# Tuning a minibinder against SixA

The target is the phosphohistidine phosphatase SixA: MKVCIMRHGEAGFSASSDASRTLTDYGIEQAKQAGIWLKEQNFHFDLGLVSPYLRAQQTLTELSSQVSVAKVTTDKFLVPGGSASYIADTLTMLVTNGVNNVIVVSHLPLVGYLVNELCPHVSPPMFPTAAIACVELSLDASGKLEWFHQA

The starting design is a 65-residue minibinder: MESDIDALLDFLNFFSEDDFTKSDVKEMLRFLEEYAKTHPDEDPSFYEAFEKAEELLEKLEKKEF

The binder's first helix lies across target G81, L108, P109 and Y113, with binder F11 in the middle. Binder loop residues F15 and F20 rest against target M126. The second helix meets a more polar region, where binder D24 pairs with target R7 and binder E27 with target R7, R21 and R55. Farther along, binder F31 touches target P80.

All structures here are computed, so read every binding outcome as a prediction, not a measurement. Each candidate makes replacements in the working design, the best so far, and is compared with it.

## F15N + D19M

With F15N + D19M, the binder is less likely to bind, by the model, and the start remains the working design. Binder F15 had covered target M126, which binder D19 only grazed. The candidate has no reliable placement. Trading a ring for a small amide may weaken that nonpolar patch, but either replacement could be responsible.

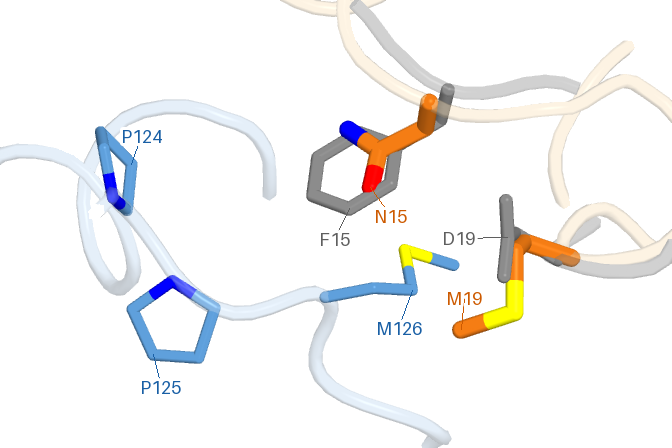
F15N + D19M near target P124, P125 and M126, with old side chains gray, new ones orange and target residues blue. In every panel, a dashed line is a polar contact in that particular model; the text follows the consensus of the predictions, so the two can differ.

## F11W + D41K

F11W + D41K makes binding more likely in the model and becomes the working design. Binder W11 keeps the phenylalanine's contacts with target L108, P109, Y113 and M126 and extends to G112 and P124. Binder M28 also reaches target L108. Position 41 has no lasting target contact before or after, so the larger ring is the likelier cause, though it is not tested alone.

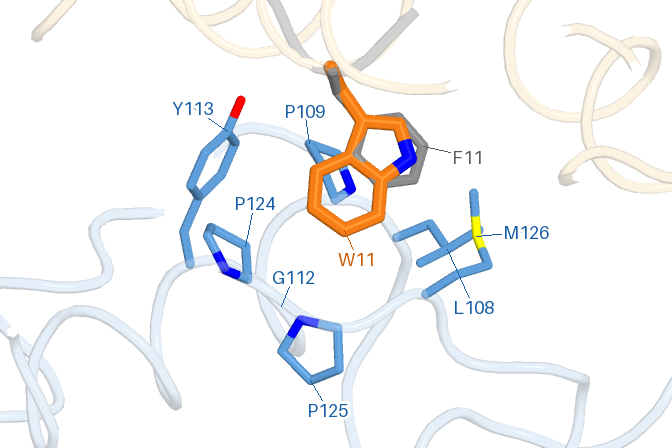
F11W among target L108, P109, G112, Y113, P124 and M126.

## A7T + D10Y

The model rates A7T + D10Y far more likely to bind, and both replacements carry forward. Binder A7 offered a backbone hydrogen bond to target Y113; T7 instead nestles against target P109, Y113 and P124. Binder Y10 lies along target S123 and P124, whereas the aspartate only brushed Y113. Binder M1 gains target N116 and P124, while W11 gives up target Y113. Broader coverage of this largely nonpolar surface plausibly explains the gain.

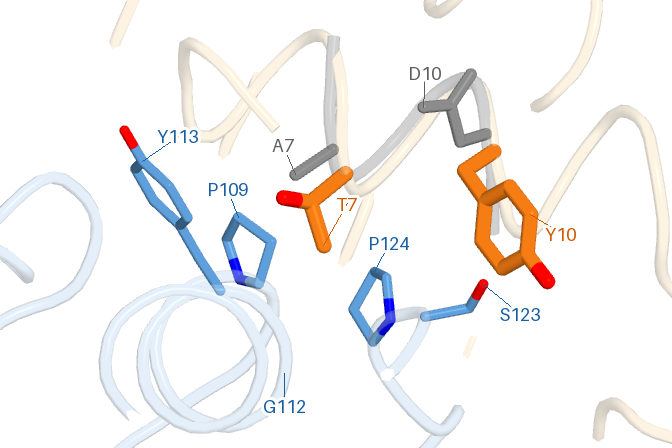
A7T + D10Y near target P109, Y113, S123 and P124, with the old binder overlaid on the new pose.

## S3Y + F20Y

S3Y + F20Y is far less likely to bind, by the model, and is dropped. Binder S3 had skimmed target Y113, and binder F20 had leaned on target M126. No dependable pose emerges, so the contacts cannot tell whether added bulk at 3 or a hydroxyl at 20 is at fault.

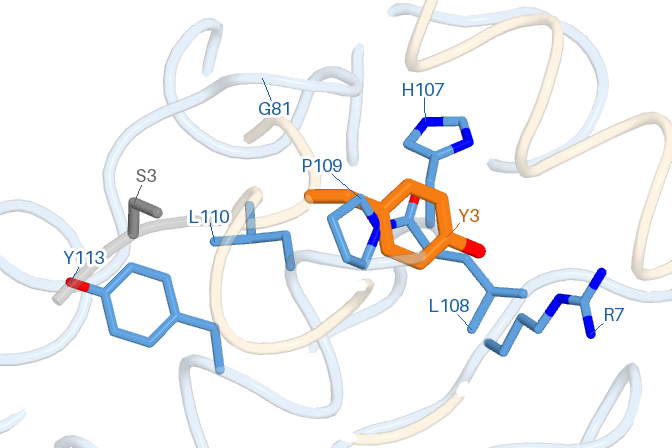
S3Y near target G81, P109 and Y113, with the candidate overlaid on the earlier pose.

## F20Y + F31I

For F20Y + F31I, binding is predicted to be far less likely, so the working design stands. Binder Y20 still meets target M126. Binder I31 touches target L108 in place of the P80, G81 and P109 surface that phenylalanine covered, and binder M1 loses target Y113 and N116. A branched side chain may cover this patch poorly, although F20Y, shared with the previous candidate, is also suspect.

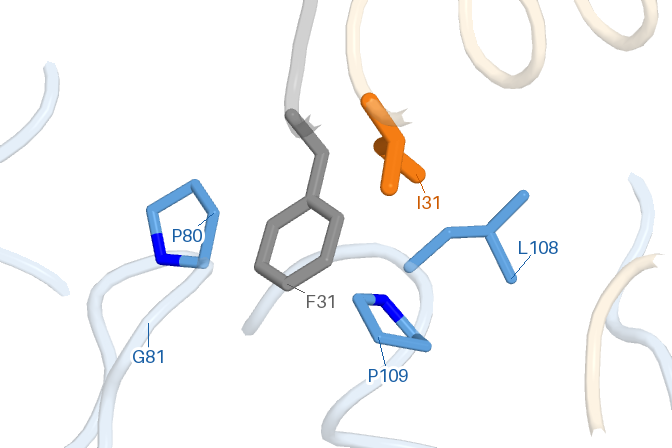
F31I beside target P80, G81, L108 and P109.

## E2Q + F20R

E2Q + F20R leaves the binder far less likely to bind in the model and is set aside. Binder E2 had a backbone hydrogen bond to target Y113, which glutamine could in principle keep. A charged R20 seems a poorer partner than phenylalanine for target M126, but the candidate's placement is too uncertain to confirm this.

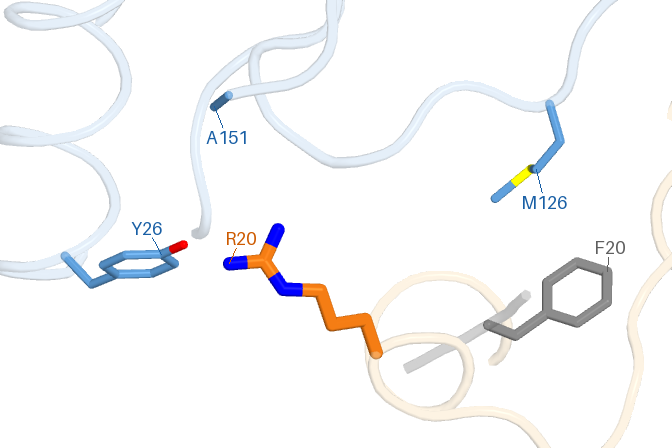
F20R near target Y26, M126 and A151, with the candidate overlaid on the earlier pose.

## Y10S + S23F

The model finds Y10S + S23F far less likely to bind, and neither replacement is kept. Binder S10 cannot hold the tyrosine's contacts with target S123 and P124, and binder T7 loses target Y113. Binder F23 presses against target E10, A11 and F13, which serine hardly reached. That new packing may not make up for the missing ring at 10, or may itself be unfavorable.

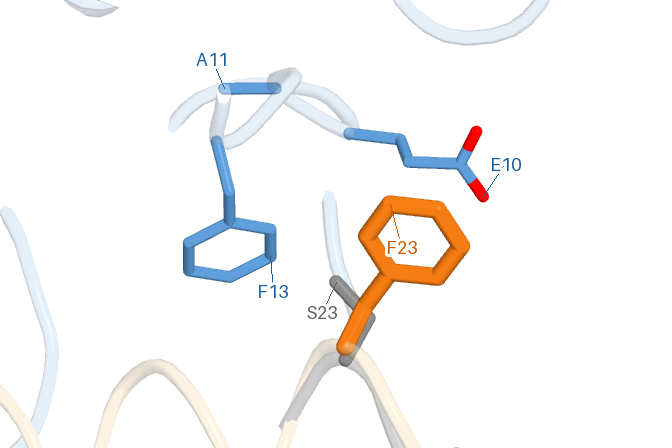
S23F against target E10, A11 and F13.

## T7W + R30M

With T7W + R30M, predicted binding is far less likely, and the working design is unchanged. Binder W7 reaches target N116 and S123 but leaves P109, while binder M1 loses target Y113 and N116. The large ring may be displacing the binder's N terminus. Binder M30 stays near target F13, D18 and R21 but gives up arginine's salt bridge to D18.

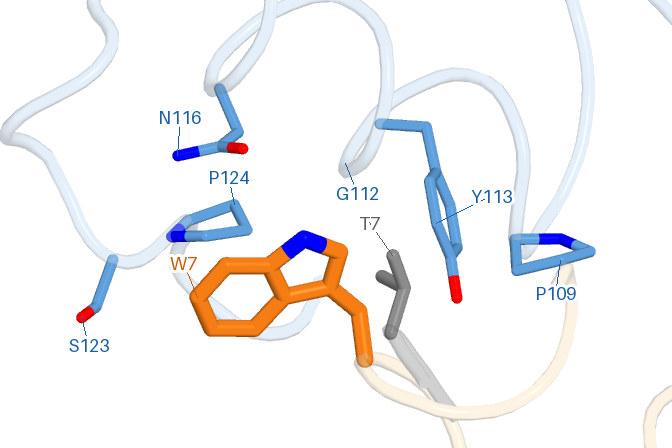
T7W among target P109, Y113, N116, S123 and P124.

## F15H + K26R

F15H + K26R is about as likely to bind as the working design, by the model, and is not adopted. Binder H15 makes only glancing contact with target M126, so close packing from this position appears dispensable. Binder R26 rests on target F13 as lysine did, and binder Y10 adds a hydrogen bond to target S123.

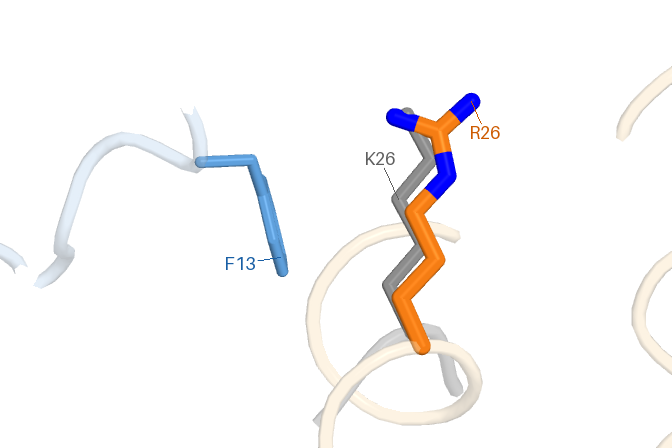
K26R beside target F13.

## E2R + D4E

E2R + D4E leaves the modeled likelihood of binding essentially unchanged and is not carried forward. Binder R2 retains the hydrogen bond to target Y113, as suits a bond made through the backbone. Binder E4 extends from target P109 to G81, L110 and Y113. The wider reach brings no net benefit, perhaps because it places a charge against nonpolar groups.

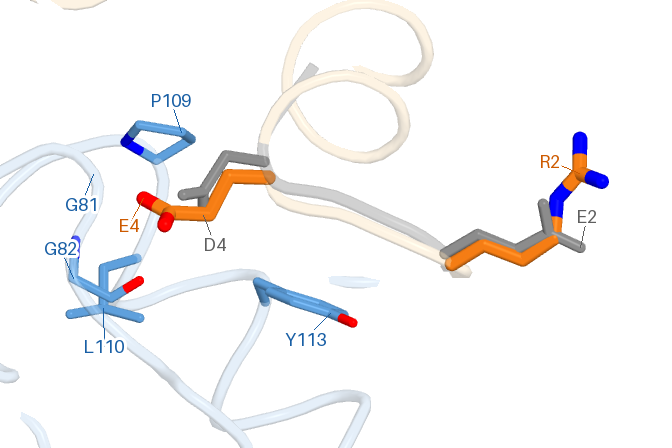
E2R + D4E near target G81, P109, L110 and Y113.

## K26R + F31H

By the model, K26R + F31H is less likely to bind, so it is discarded. Binder R26 again keeps target F13. Binder H31 holds target P109 but loses P80 and G81. Since K26R appeared in a neutral pair, the smaller, more polar ring at 31 is the likelier problem.

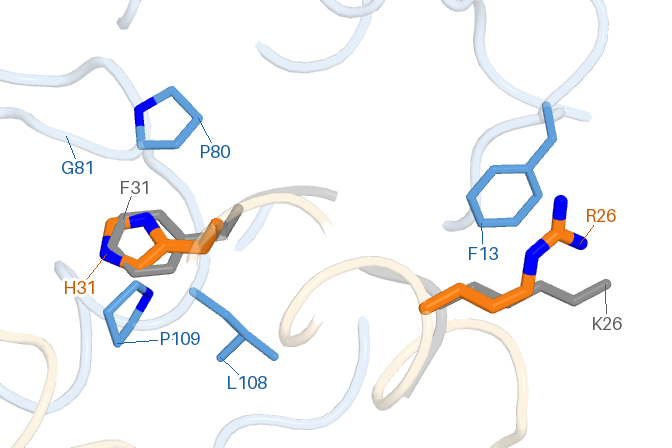
K26R + F31H with target F13, P80, G81 and P109.

## D4S + D24S

D4S + D24S makes binding far less likely in the model and is not retained. The binder shifts position: its S4 leaves target P109 and ends up loosely near target D18 and R21. Binder S24 still touches target M126 but lacks the salt bridge to target R7, which may have helped anchor the pose.

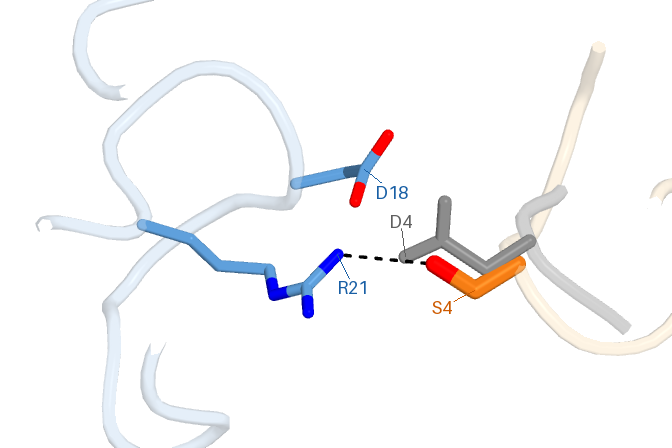
D4S near target D18 and R21, with the old binder overlaid on the new pose.

## M1K + D24T

The M1K + D24T candidate is far less likely to bind, by the model, and the working design stays. Binder M1 had lain against target Y113, N116 and P124, and binder D24 had paired with target R7. The model finds no trustworthy arrangement. Charging the nonpolar side chain at 1, neutralizing the acid at 24, or both could explain it.

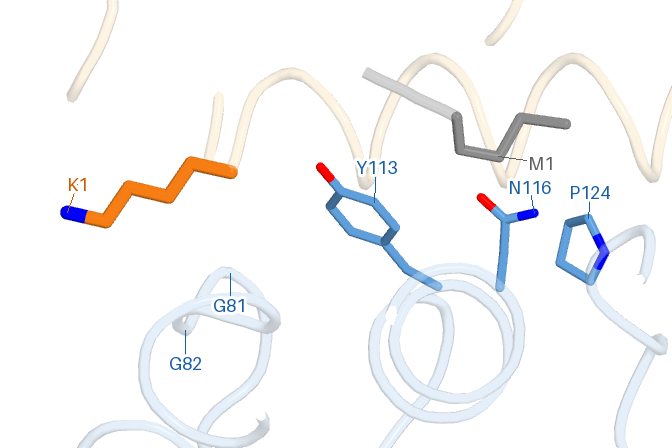
M1K near target Y113, N116 and P124, with the candidate overlaid on the earlier pose.

## D4L + E27D

The model judges D4L + E27D more likely to bind, making it the working design. Binder L4 extends from target P109 to G81, L110 and Y113, the same residues E4 reached, but with a nonpolar side chain that should suit them better. The shorter binder D27 keeps a salt bridge to target R21 and gains one to R7, while giving up H8, F13 and R55. Either replacement may contribute.

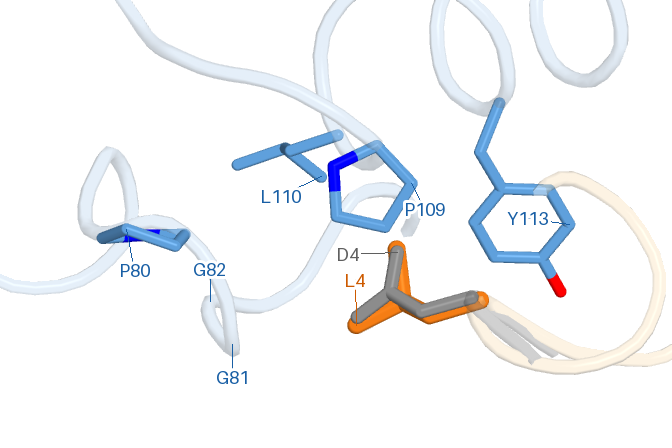
D4L among target G81, P109, L110 and Y113.

## R30I + T38E

With R30I + T38E, the binder is neither more nor less likely to bind in the model, and the working design is retained. Binder I30 leans on target F13 and D18. It loses arginine's salt bridge to D18 but also its like-charge encounter with target R21, effects that may cancel. Binder position 38 makes no sustained target contact either way.

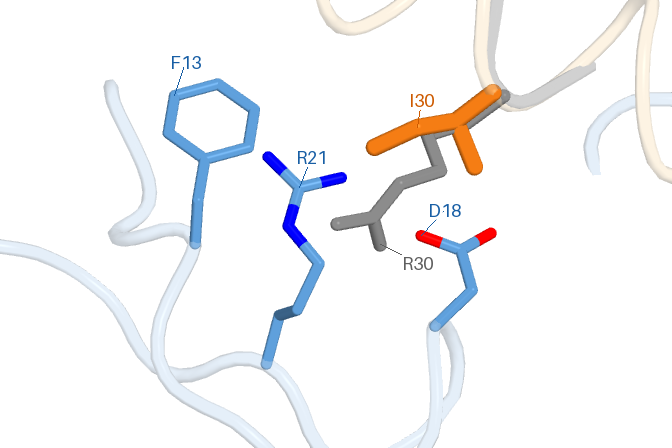
R30I near target F13, D18 and R21.

## W11Y + D24Q

W11Y + D24Q is predicted to be less likely to bind and is not kept. Binder Y11 preserves most of tryptophan's packing but loses target G112, and its hydrogen bond moves from the backbone of target P124 to that of P125. Binder Q24 trades the salt bridge with target R7 for contact with L108 and a hydrogen bond to the F127 backbone. Binder M28 loses target L108. The smaller ring and the lost charge are both plausible causes.

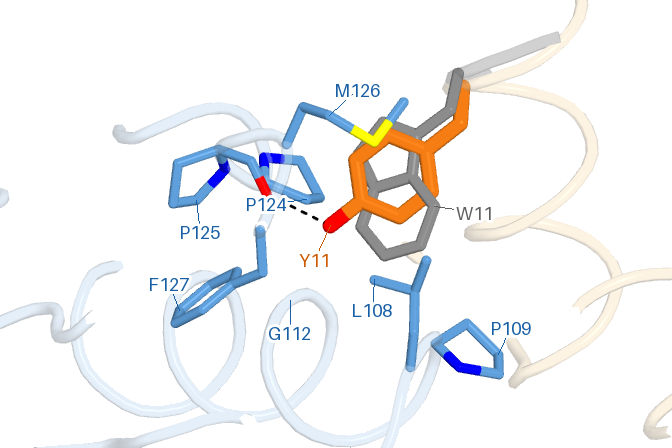
W11Y among target L108, P109, G112, P124, P125 and M126.

## The resulting design

The best design carries D4L + A7T + D10Y + F11W + E27D + D41K. By the model it is far more likely to bind than the start, and its interface is predicted with confidence.

Its sequence is: MESLIDTLLYWLNFFSEDDFTKSDVKDMLRFLEEYAKTHPKEDPSFYEAFEKAEELLEKLEKKEF

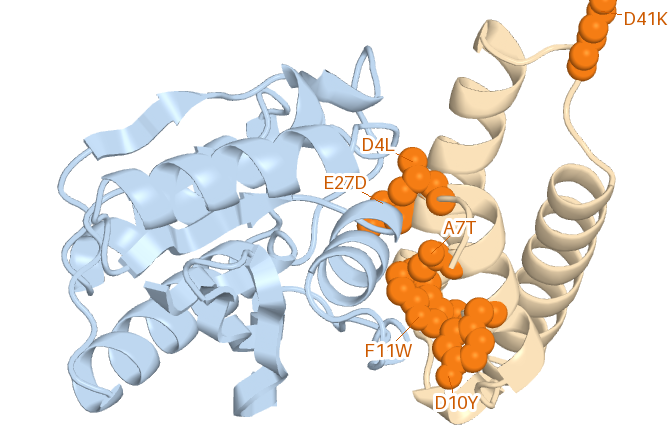
The final complex, with the target pale blue, the binder pale orange and side chains that differ from the start as orange spheres.

## What SixA wants from a binder

Because replacements come in pairs, preferences at single positions are inferences. The predictions favor broad, mostly nonpolar coverage of target L108, P109, Y113 and P124 through M126. On the binder, that means methionine at 1, leucine at 4, compact threonine at 7, tyrosine at 10 and tryptophan at 11. They also favor binder phenylalanines at 20, against target M126, and at 31, across target P80, G81 and P109.

In the polar region, the predictions favor acids at binder 24 and 27, facing target R7 and R21. Binder positions 2, 15, 26 and 30 accept at least some alternatives.

The changes to avoid, each seen in candidates predicted to fare worse, are removing the charge at binder 24, replacing the phenylalanines at 20 or 31, shrinking the rings at 10 or 11, and putting a bulky ring at 7.